Minibinder substitutions against a chytrid cytochrome b5 domain protein

The site on this cytochrome b5 heme-binding domain-containing protein from Chytridiomycetes posed a mixed chemical problem. Its helices and loops set aromatic rings and methionines among hydroxyls, amides and lysines, so a binder had to cover nonpolar surface without leaving buried polar groups unpartnered.

Target sequence: MSFGNIKPGEGPDLPPGDKVFTAAELAQYNGESEGKPIYLAVKGVVYDVTKSAQMYGPTGGYKNFAGKDASMALGKSSTKIEDCVGDYSTLSAEQLDVLNKWEAFFKKKYNILGTVARS

Starting binder: NFYFGKFESTVKEVLKVVMKPGGDVEEKVKEIREIMKNLSEEEQEEIFDLAIEFLMENGLFDYAFYVHIILKEYRRVRAQ

A model of the two together, with the target as the first chain:
């Protein structure tokens, strides 16, 4: 018996954008605003995850990543909101390898919109 | 199509819990422990492995990784 036809996600369909987002701007795309896309950042690069709103939207398992740089959380394999910070300098070598696998995946699946401004 | 073997029904139940809206990781672990309460640790691990493999075969890596996060917490709770 099948789970239905779960389709693979399509890859990016736009060239990478070059917008520079402040943290406050990025936070506006947190899945809580009807009609707005859902964004998140990985290693400072902003991705459009709207097509995966089941996971990144307000009822999804990854809702806490929306509108944030999720780098440390991804490396830690954590969905806790306090781990959704861009400073991943405290990750172990193993955790950094996990983050790098996430980065490679995001580049293959989602449109890049720009980067998060350094403060 | 993906082959689940003898665990097809259980893998589907687990994936339904994983995929349903709402609920945090701890709540999903609680539901999955109930689904698998009469299975050995080896059988439980195989069911998670099948779920992850299925999602990976369908290009759903972020979903597969969510199952991995749930499995990590499941193992932690099982060990207590």

All structures and changes in binding described here were predicted, and none was measured.

The 80-residue starting design met the target mainly through helix 4, from Phe61 to Ile69. Binder helices 1 and 3 also rested against target Phe3, and the loop after helix 1 reached target Thr59. Each mutant was made from the running best, initially this design, and compared with it.

1. L15I, F54Y, F65W and I69V together ranked far worse. Binder Leu15 and Phe54 had covered target Phe3, while on helix 4 Phe65 had lain against target Ser77, Val98 and Trp102, and Ile69 against Ser77. The mutant could not be placed reliably. The new side chains were still largely nonpolar, which suggested that shape mattered as well as hydrophobicity.

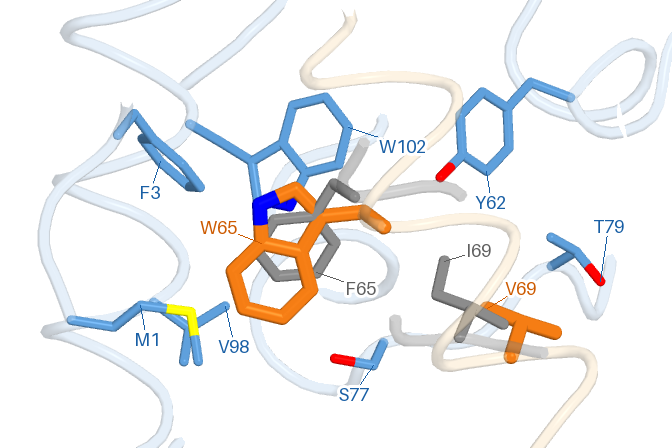
F65W and I69V near target Ser77, Val98 and Trp102, with old side chains in gray, new ones in orange and target residues in blue. The close-ups each come from a single predicted structure, whose polar contacts are dashed; only those that persist from model to model count as bonds in the text.

2. For M19Q with P21D, the predicted effect was negative. Met19, on binder helix 1, had formed a backbone hydrogen bond to target Gln54, whereas Gln19 held no lasting contact. In the following loop, Asp21 sat against target Thr59, which proline had only grazed. That closer approach apparently did not make up for the lost bond.

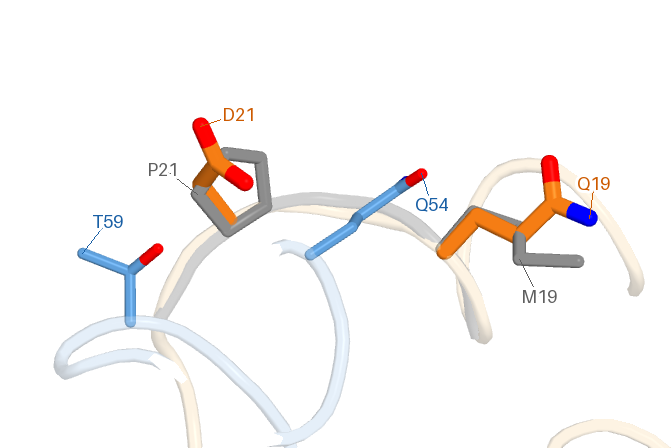
M19Q and P21D with target Gln54 and Thr59.

3. The set K12T, L15Q, N58I and Y63L was computed to be highly unfavorable. Binder Lys12 and Leu15 had flanked target Phe3, and Asn58 had brushed target Lys7 and Pro8. Binder Tyr63 had contacted target Gln54 and Met55, hydrogen-bonding to the former as a leucine side chain cannot. No dependable binding geometry emerged, and the cost could not be assigned to one substitution.

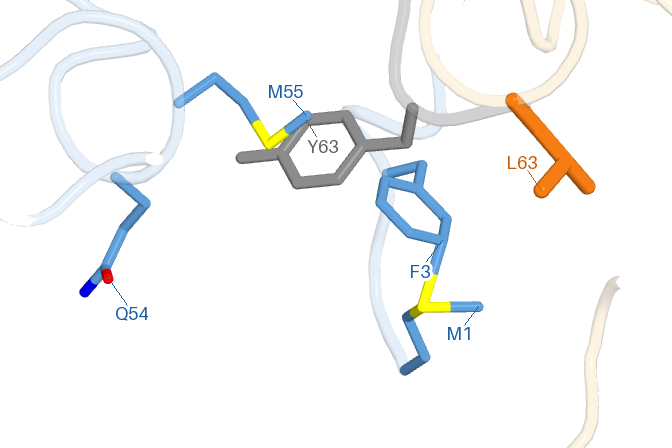
Y63L beside target Gln54 and Met55.

4. With G22A and L60F, the modelled interaction got much weaker. Both lay in binder loops: Gly22 had made a backbone-to-backbone hydrogen bond with target Thr59, and Leu60 had touched target Ile6. The mutant's placement was uncertain. Alanine may have disfavored a loop conformation open to glycine, or the phenyl ring may have fitted poorly in the leucine's space.

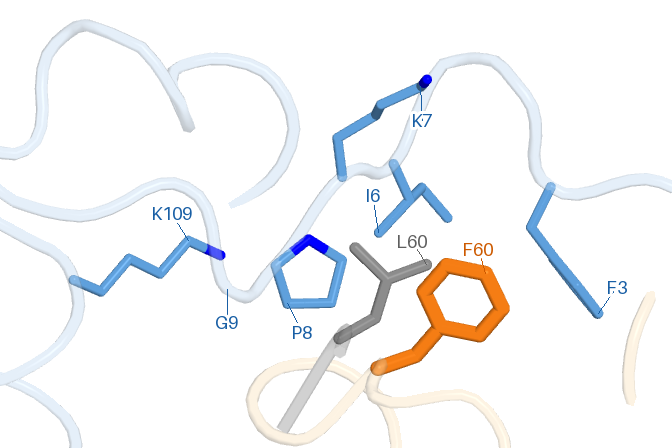
L60F near target Phe3, Ile6 and Lys7.

5. The mutant carrying K12V, M19L, G59L and D62Y was far inferior by the score. Asp62, on binder helix 4, had hydrogen-bonded to target Tyr56 and Tyr110 and formed a salt bridge with Lys109. Tyrosine removed the charge and added bulk, a plausible reason why no convincing complex appeared. However, the other substitutions also altered residues facing target Phe3, Gln54 and Lys109.

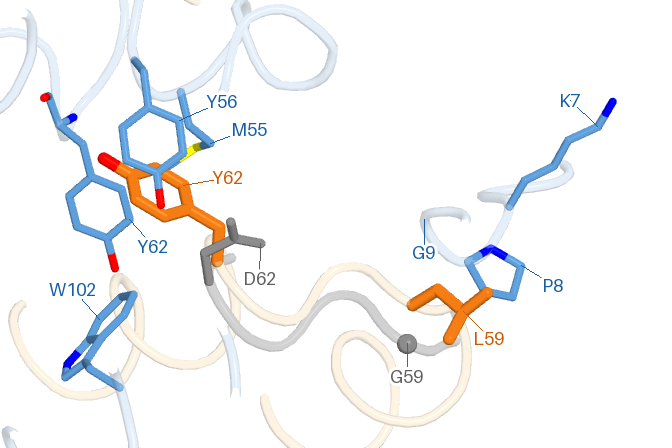
D62Y and G59L laid onto the earlier design's pose, near target Pro8, Tyr56 and Trp102.

6. E8I, N58W and Y66T had a strongly negative predicted effect. Binder Glu8 and Asn58 had made little or no contact, but Tyr66 on helix 4 had lain across target Met55, Gly61 and Tyr62. Threonine was probably too short to cover that patch and is also a poorer helix former, although the model was too uncertain to show new contacts.

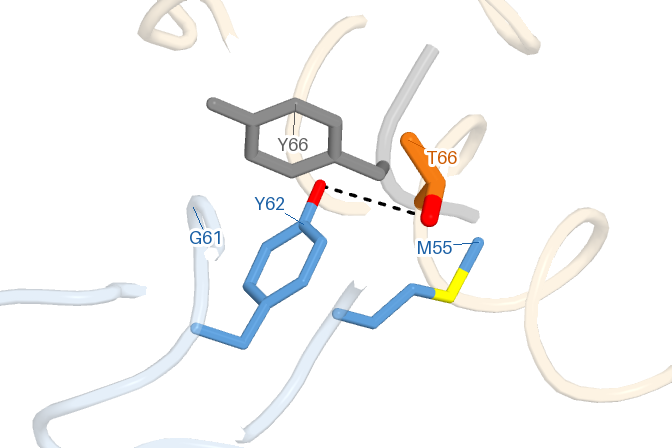
Y66T with target Met55, Gly61 and Tyr62.

7. Combining G22L, G59L, D62N and I69G made the modelled interaction far weaker. Asparagine at binder position 62 kept the size of aspartate but lacked the charge to pair with target Lys109. The binder also lost two loop glycines and the Ile69 side chain that had met target Ser77. Any of these could have contributed to the lack of a well-defined complex.

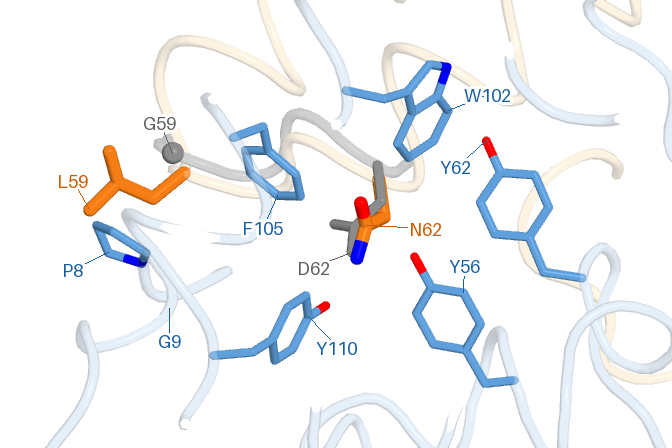
D62N and G59L overlaid on the earlier design's pose, with target Pro8, Tyr56 and Tyr110.

8. K12Y, L60F and Y66R ranked much worse. Larger rings replaced the binder side chains touching target Phe3 and Ile6, and a flexible cation replaced the ring over target Met55, Gly61 and Tyr62. Arginine seemed a poor match for that uncharged patch, but no trustworthy arrangement was available to confirm this. As in mutant 4, L60F was not tested alone.

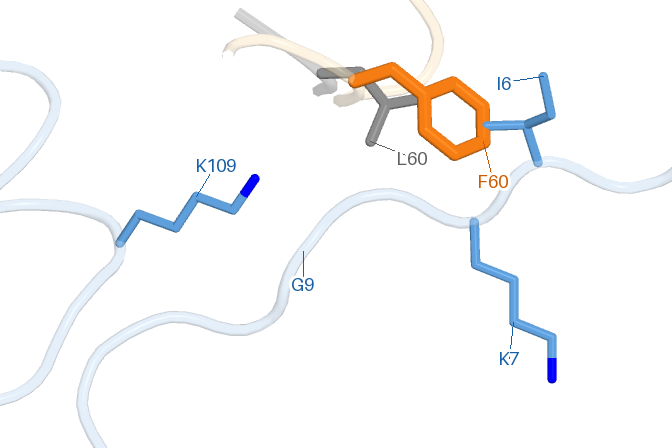
L60F laid onto the earlier design's pose, beside target Ile6, Lys7 and Lys109.

9. K30A, E45D and F61W were computed to be favorable, and this mutant became the running best. Binder positions 30 and 45 had no steady contact before or after. At the start of helix 4, Phe61 had met only target Phe105, whereas Trp61 also reached Phe3, Lys101 and Trp102. Binder Met56 gained a contact with target Ser2. The broader indole among aromatic neighbors was the likeliest explanation, though it was not isolated.

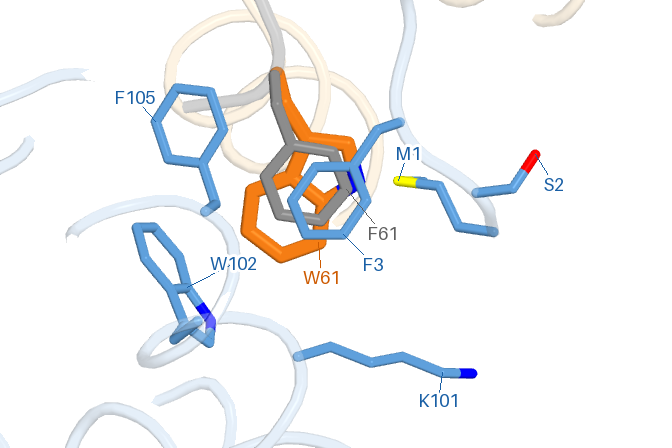
F61W among target Phe3, Lys101, Trp102 and Phe105.

10. M56F with Y66F was inferior by the score. On binder helix 3, Phe56 only skimmed target Ser2 and Phe3, against which the flexible methionine had settled. Binder Phe66 kept the tyrosine's contacts. Elsewhere, helix 4 gained contacts with target Thr79 and Lys76, but binder Trp61 and Asp62 both left target Trp102, and Trp61 also left target Lys101. The losses presumably outweighed the gains.

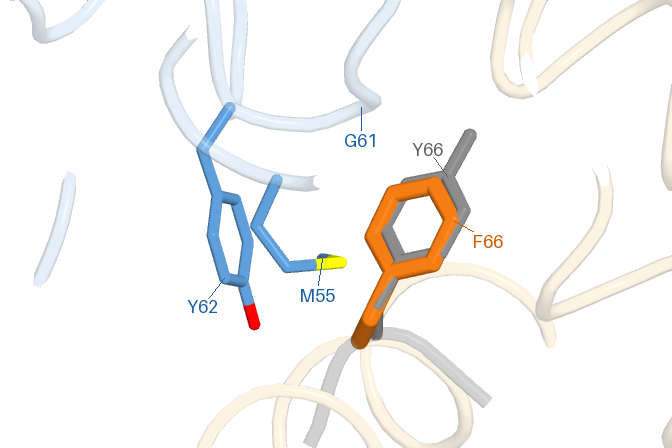
Y66F against target Met55, Gly61 and Tyr62.

11. For M19K and Y66W, the predicted effect was large and negative. Binder Lys19 gave up the methionine's faint contact with target Gln54 and Met55. Binder Trp66 kept the tyrosine's partners, and Lys72 gained a hydrogen bond to the backbone of target Lys76. However, binder Asp62 lost its packing against target Tyr56 and Trp102, and Trp61 against target Lys101. The bigger ring may have changed how helix 4 sat.

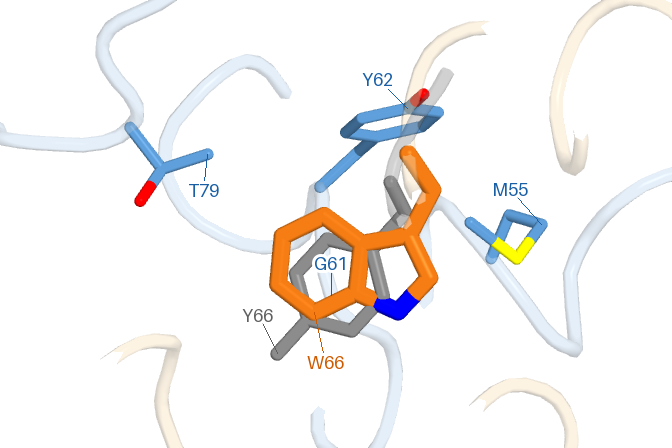
Y66W near target Met55, Gly61, Tyr62 and Thr79.

12. N1S, E13K, M56E and F65L ranked better and were all carried forward. Binder positions 1 and 13 stayed out of steady contact, and Glu56 only grazed target Ser2. The binder shifted, and Leu65 kept target Trp102 while trading Ser77 and Val98 for Met1, Phe3 and Phe105. Binder Ile69 reached target Thr79, and Lys72 hydrogen-bonded to the backbone of target Lys76. Binder Trp61 left target Lys101 and Trp102, and Asp62 lost its packing against target Tyr56. The benefit may have come from the new seating as a whole.

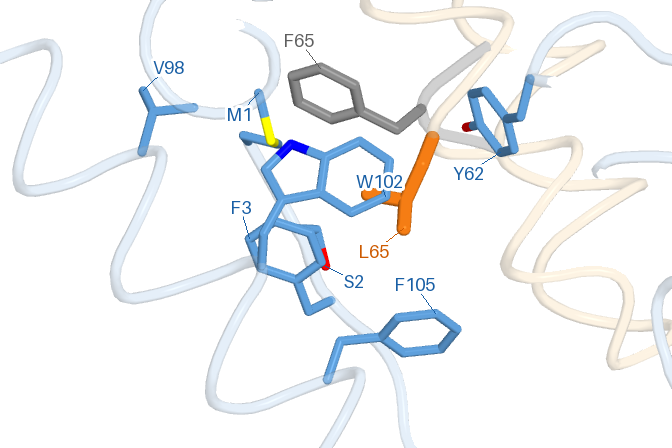
F65L among target Met1, Phe3, Trp102 and Phe105.

13. With L65P and H68F, the modelled interaction became much weaker. Binder Pro65 retained target Phe3 and Trp102 but lost Met1 and Phe105, while Phe68 touched target Met1 as histidine had. Binder Asp62 exchanged its hydrogen bond to target Tyr56 for one to Ser52, and its contact with Phe105 for Met55. Proline lacks a backbone NH and probably distorted helix 4.

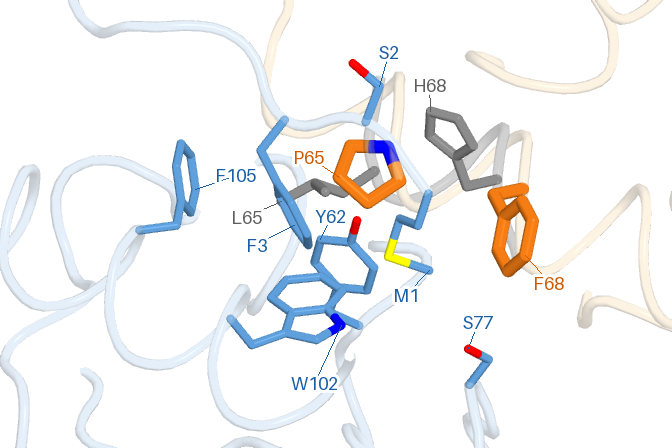
L65P and H68F with target Met1, Phe3, Trp102 and Phe105.

14. The pair I69S and K72R was computed to be very unfavorable. On binder helix 4, Ile69 had covered target Ser77 and Thr79, and Lys72 had bonded to the backbone of target Lys76. Serine offered less nonpolar surface, and arginine a different donor geometry. Either might have loosened the hold on this stretch, but the mutant had no reliable placement to inspect.

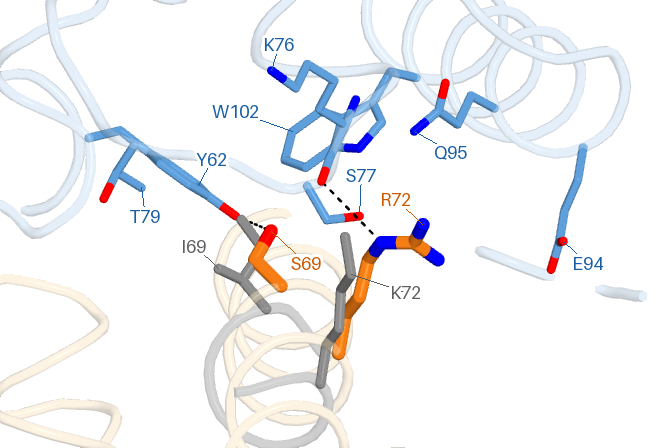
I69S and K72R near target Lys76, Ser77 and Thr79.

15. P21A, E42K, W61Y and H68A gave a mutant far inferior by the score. In the running best, binder Trp61 lay against target Gly4, Asn5, Ile6 and Phe105 and hydrogen-bonded to the Asn5 backbone. Tyr61 did the same. Binder Ala68 still touched target Met1, Ala21 settled against target Thr59, and position 42 remained without a steady partner. The contacts did not explain the result.

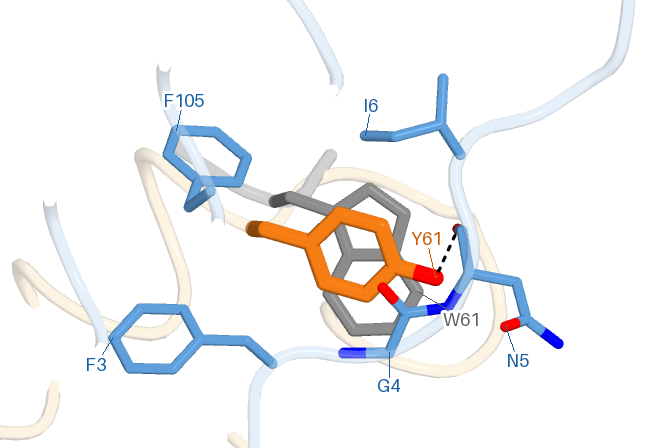
W61Y beside target Gly4, Asn5, Ile6 and Phe105.

16. D62M with Y63S ranked far worse. Methionine at binder position 62 could not reproduce the carboxylate's bonds to target Tyr56, Tyr110 and Lys109, and serine at 63 removed the ring lying on target Met55. The complex became poorly defined, consistent with a need for one or both of these neighboring side chains.

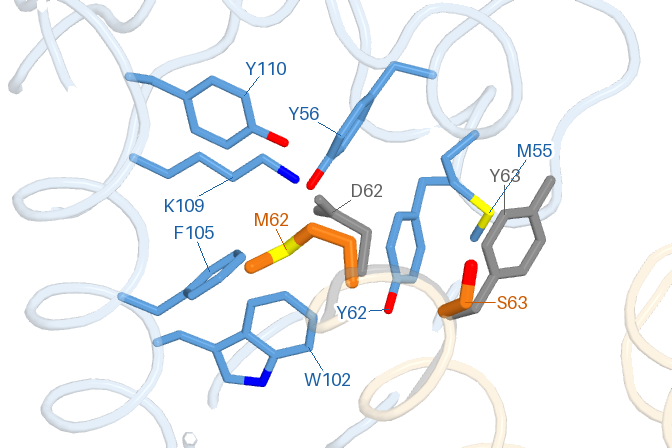
D62M and Y63S overlaid on the earlier design's pose, with target Met55, Tyr56, Lys109 and Tyr110.

17. The predicted effect of V25N, D62N, Y63L and Y66M was strongly negative. Val25, on binder helix 2, had only brushed target Thr79. The other substitutions stripped helix 4 of the charge facing target Lys109 and of both rings on target Met55. These were the likelier causes, though no credible binding mode remained in which to check.

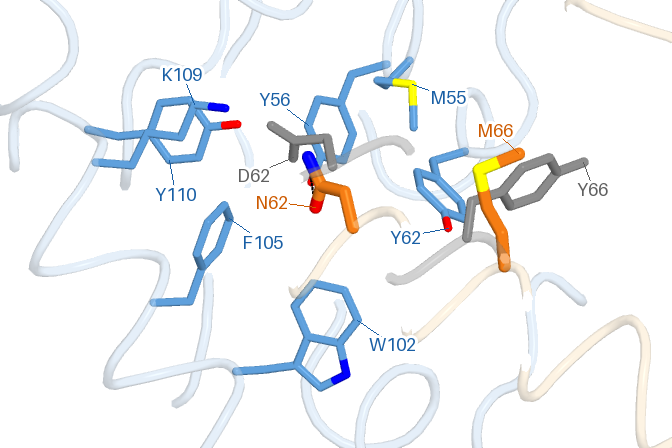
D62N and Y66M near target Met55, Tyr56, Tyr62 and Lys109.

18. With D62E and L65F, the modelled interaction got stronger, and both were kept. Binder Glu62 preserved the hydrogen bonds to target Tyr56 and Tyr110 and the salt bridge with Lys109, and added packing against target Tyr56, Tyr62 and Trp102. The restored binder Phe65 regained target Ser77 and Val98, kept Met1, Phe3 and Trp102, and lost Phe105. Binder Tyr63 recovered its hydrogen bond and packing with target Gln54. The longer acid and larger ring plausibly filled the site better, but their contributions were not separated.

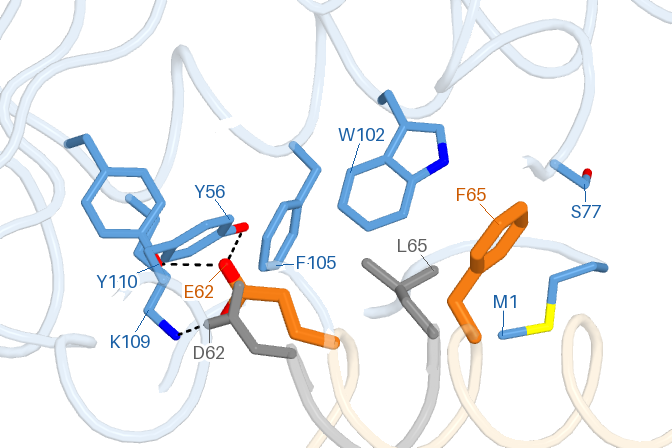
D62E and L65F with target Tyr56, Ser77, Trp102, Lys109 and Tyr110.

Mutant 18 was the best overall, ranking far better than the start with a confidently predicted interface. It carried N1S, E13K, K30A, E45D, M56E, F61W and D62E, with position 65 back at phenylalanine.

Final binder: SFYFGKFESTVKKVLKVVMKPGGDVEEKVAEIREIMKNLSEEEQDEIFDLAIEFLEENGLWEYAFYVHIILKEYRRVRAQ

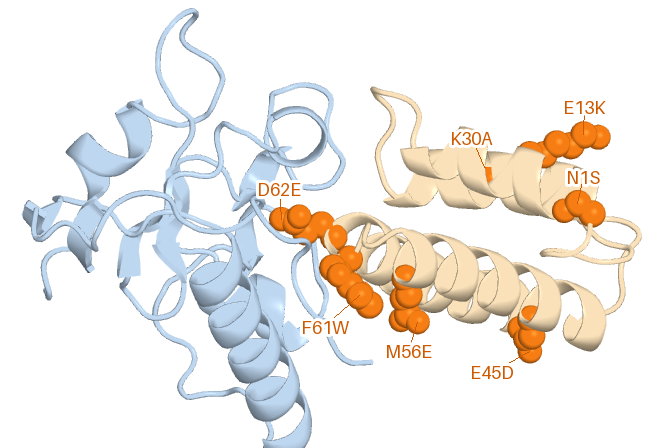
The whole final complex, with the target in pale blue, the binder in pale orange and side chains that differ from the start as orange spheres.

For this target, the predictions favored a binder whose helix 4 presented one acid among large hydrophobic side chains. Position 62 called for a carboxylate facing target Tyr56, Tyr110 and Lys109, with glutamate in the best design. Around it, the favored binder had Trp61 between the target's N-terminal loop and Phe105, tyrosines at 63 and 66 over target Met55, and phenylalanine or leucine at 65 against target Trp102. At the edges, binder Gly22, His68, Ile69 and Lys72 met target Thr59, Met1, Ser77 and the Lys76 backbone, respectively.

The predictions disfavored mutants that neutralized binder position 62, replaced Tyr63, Tyr66 or Gly22, shortened Ile69, or put proline or tryptophan at 65. Every mutant combined substitutions, so these preferences for single positions remained inferences.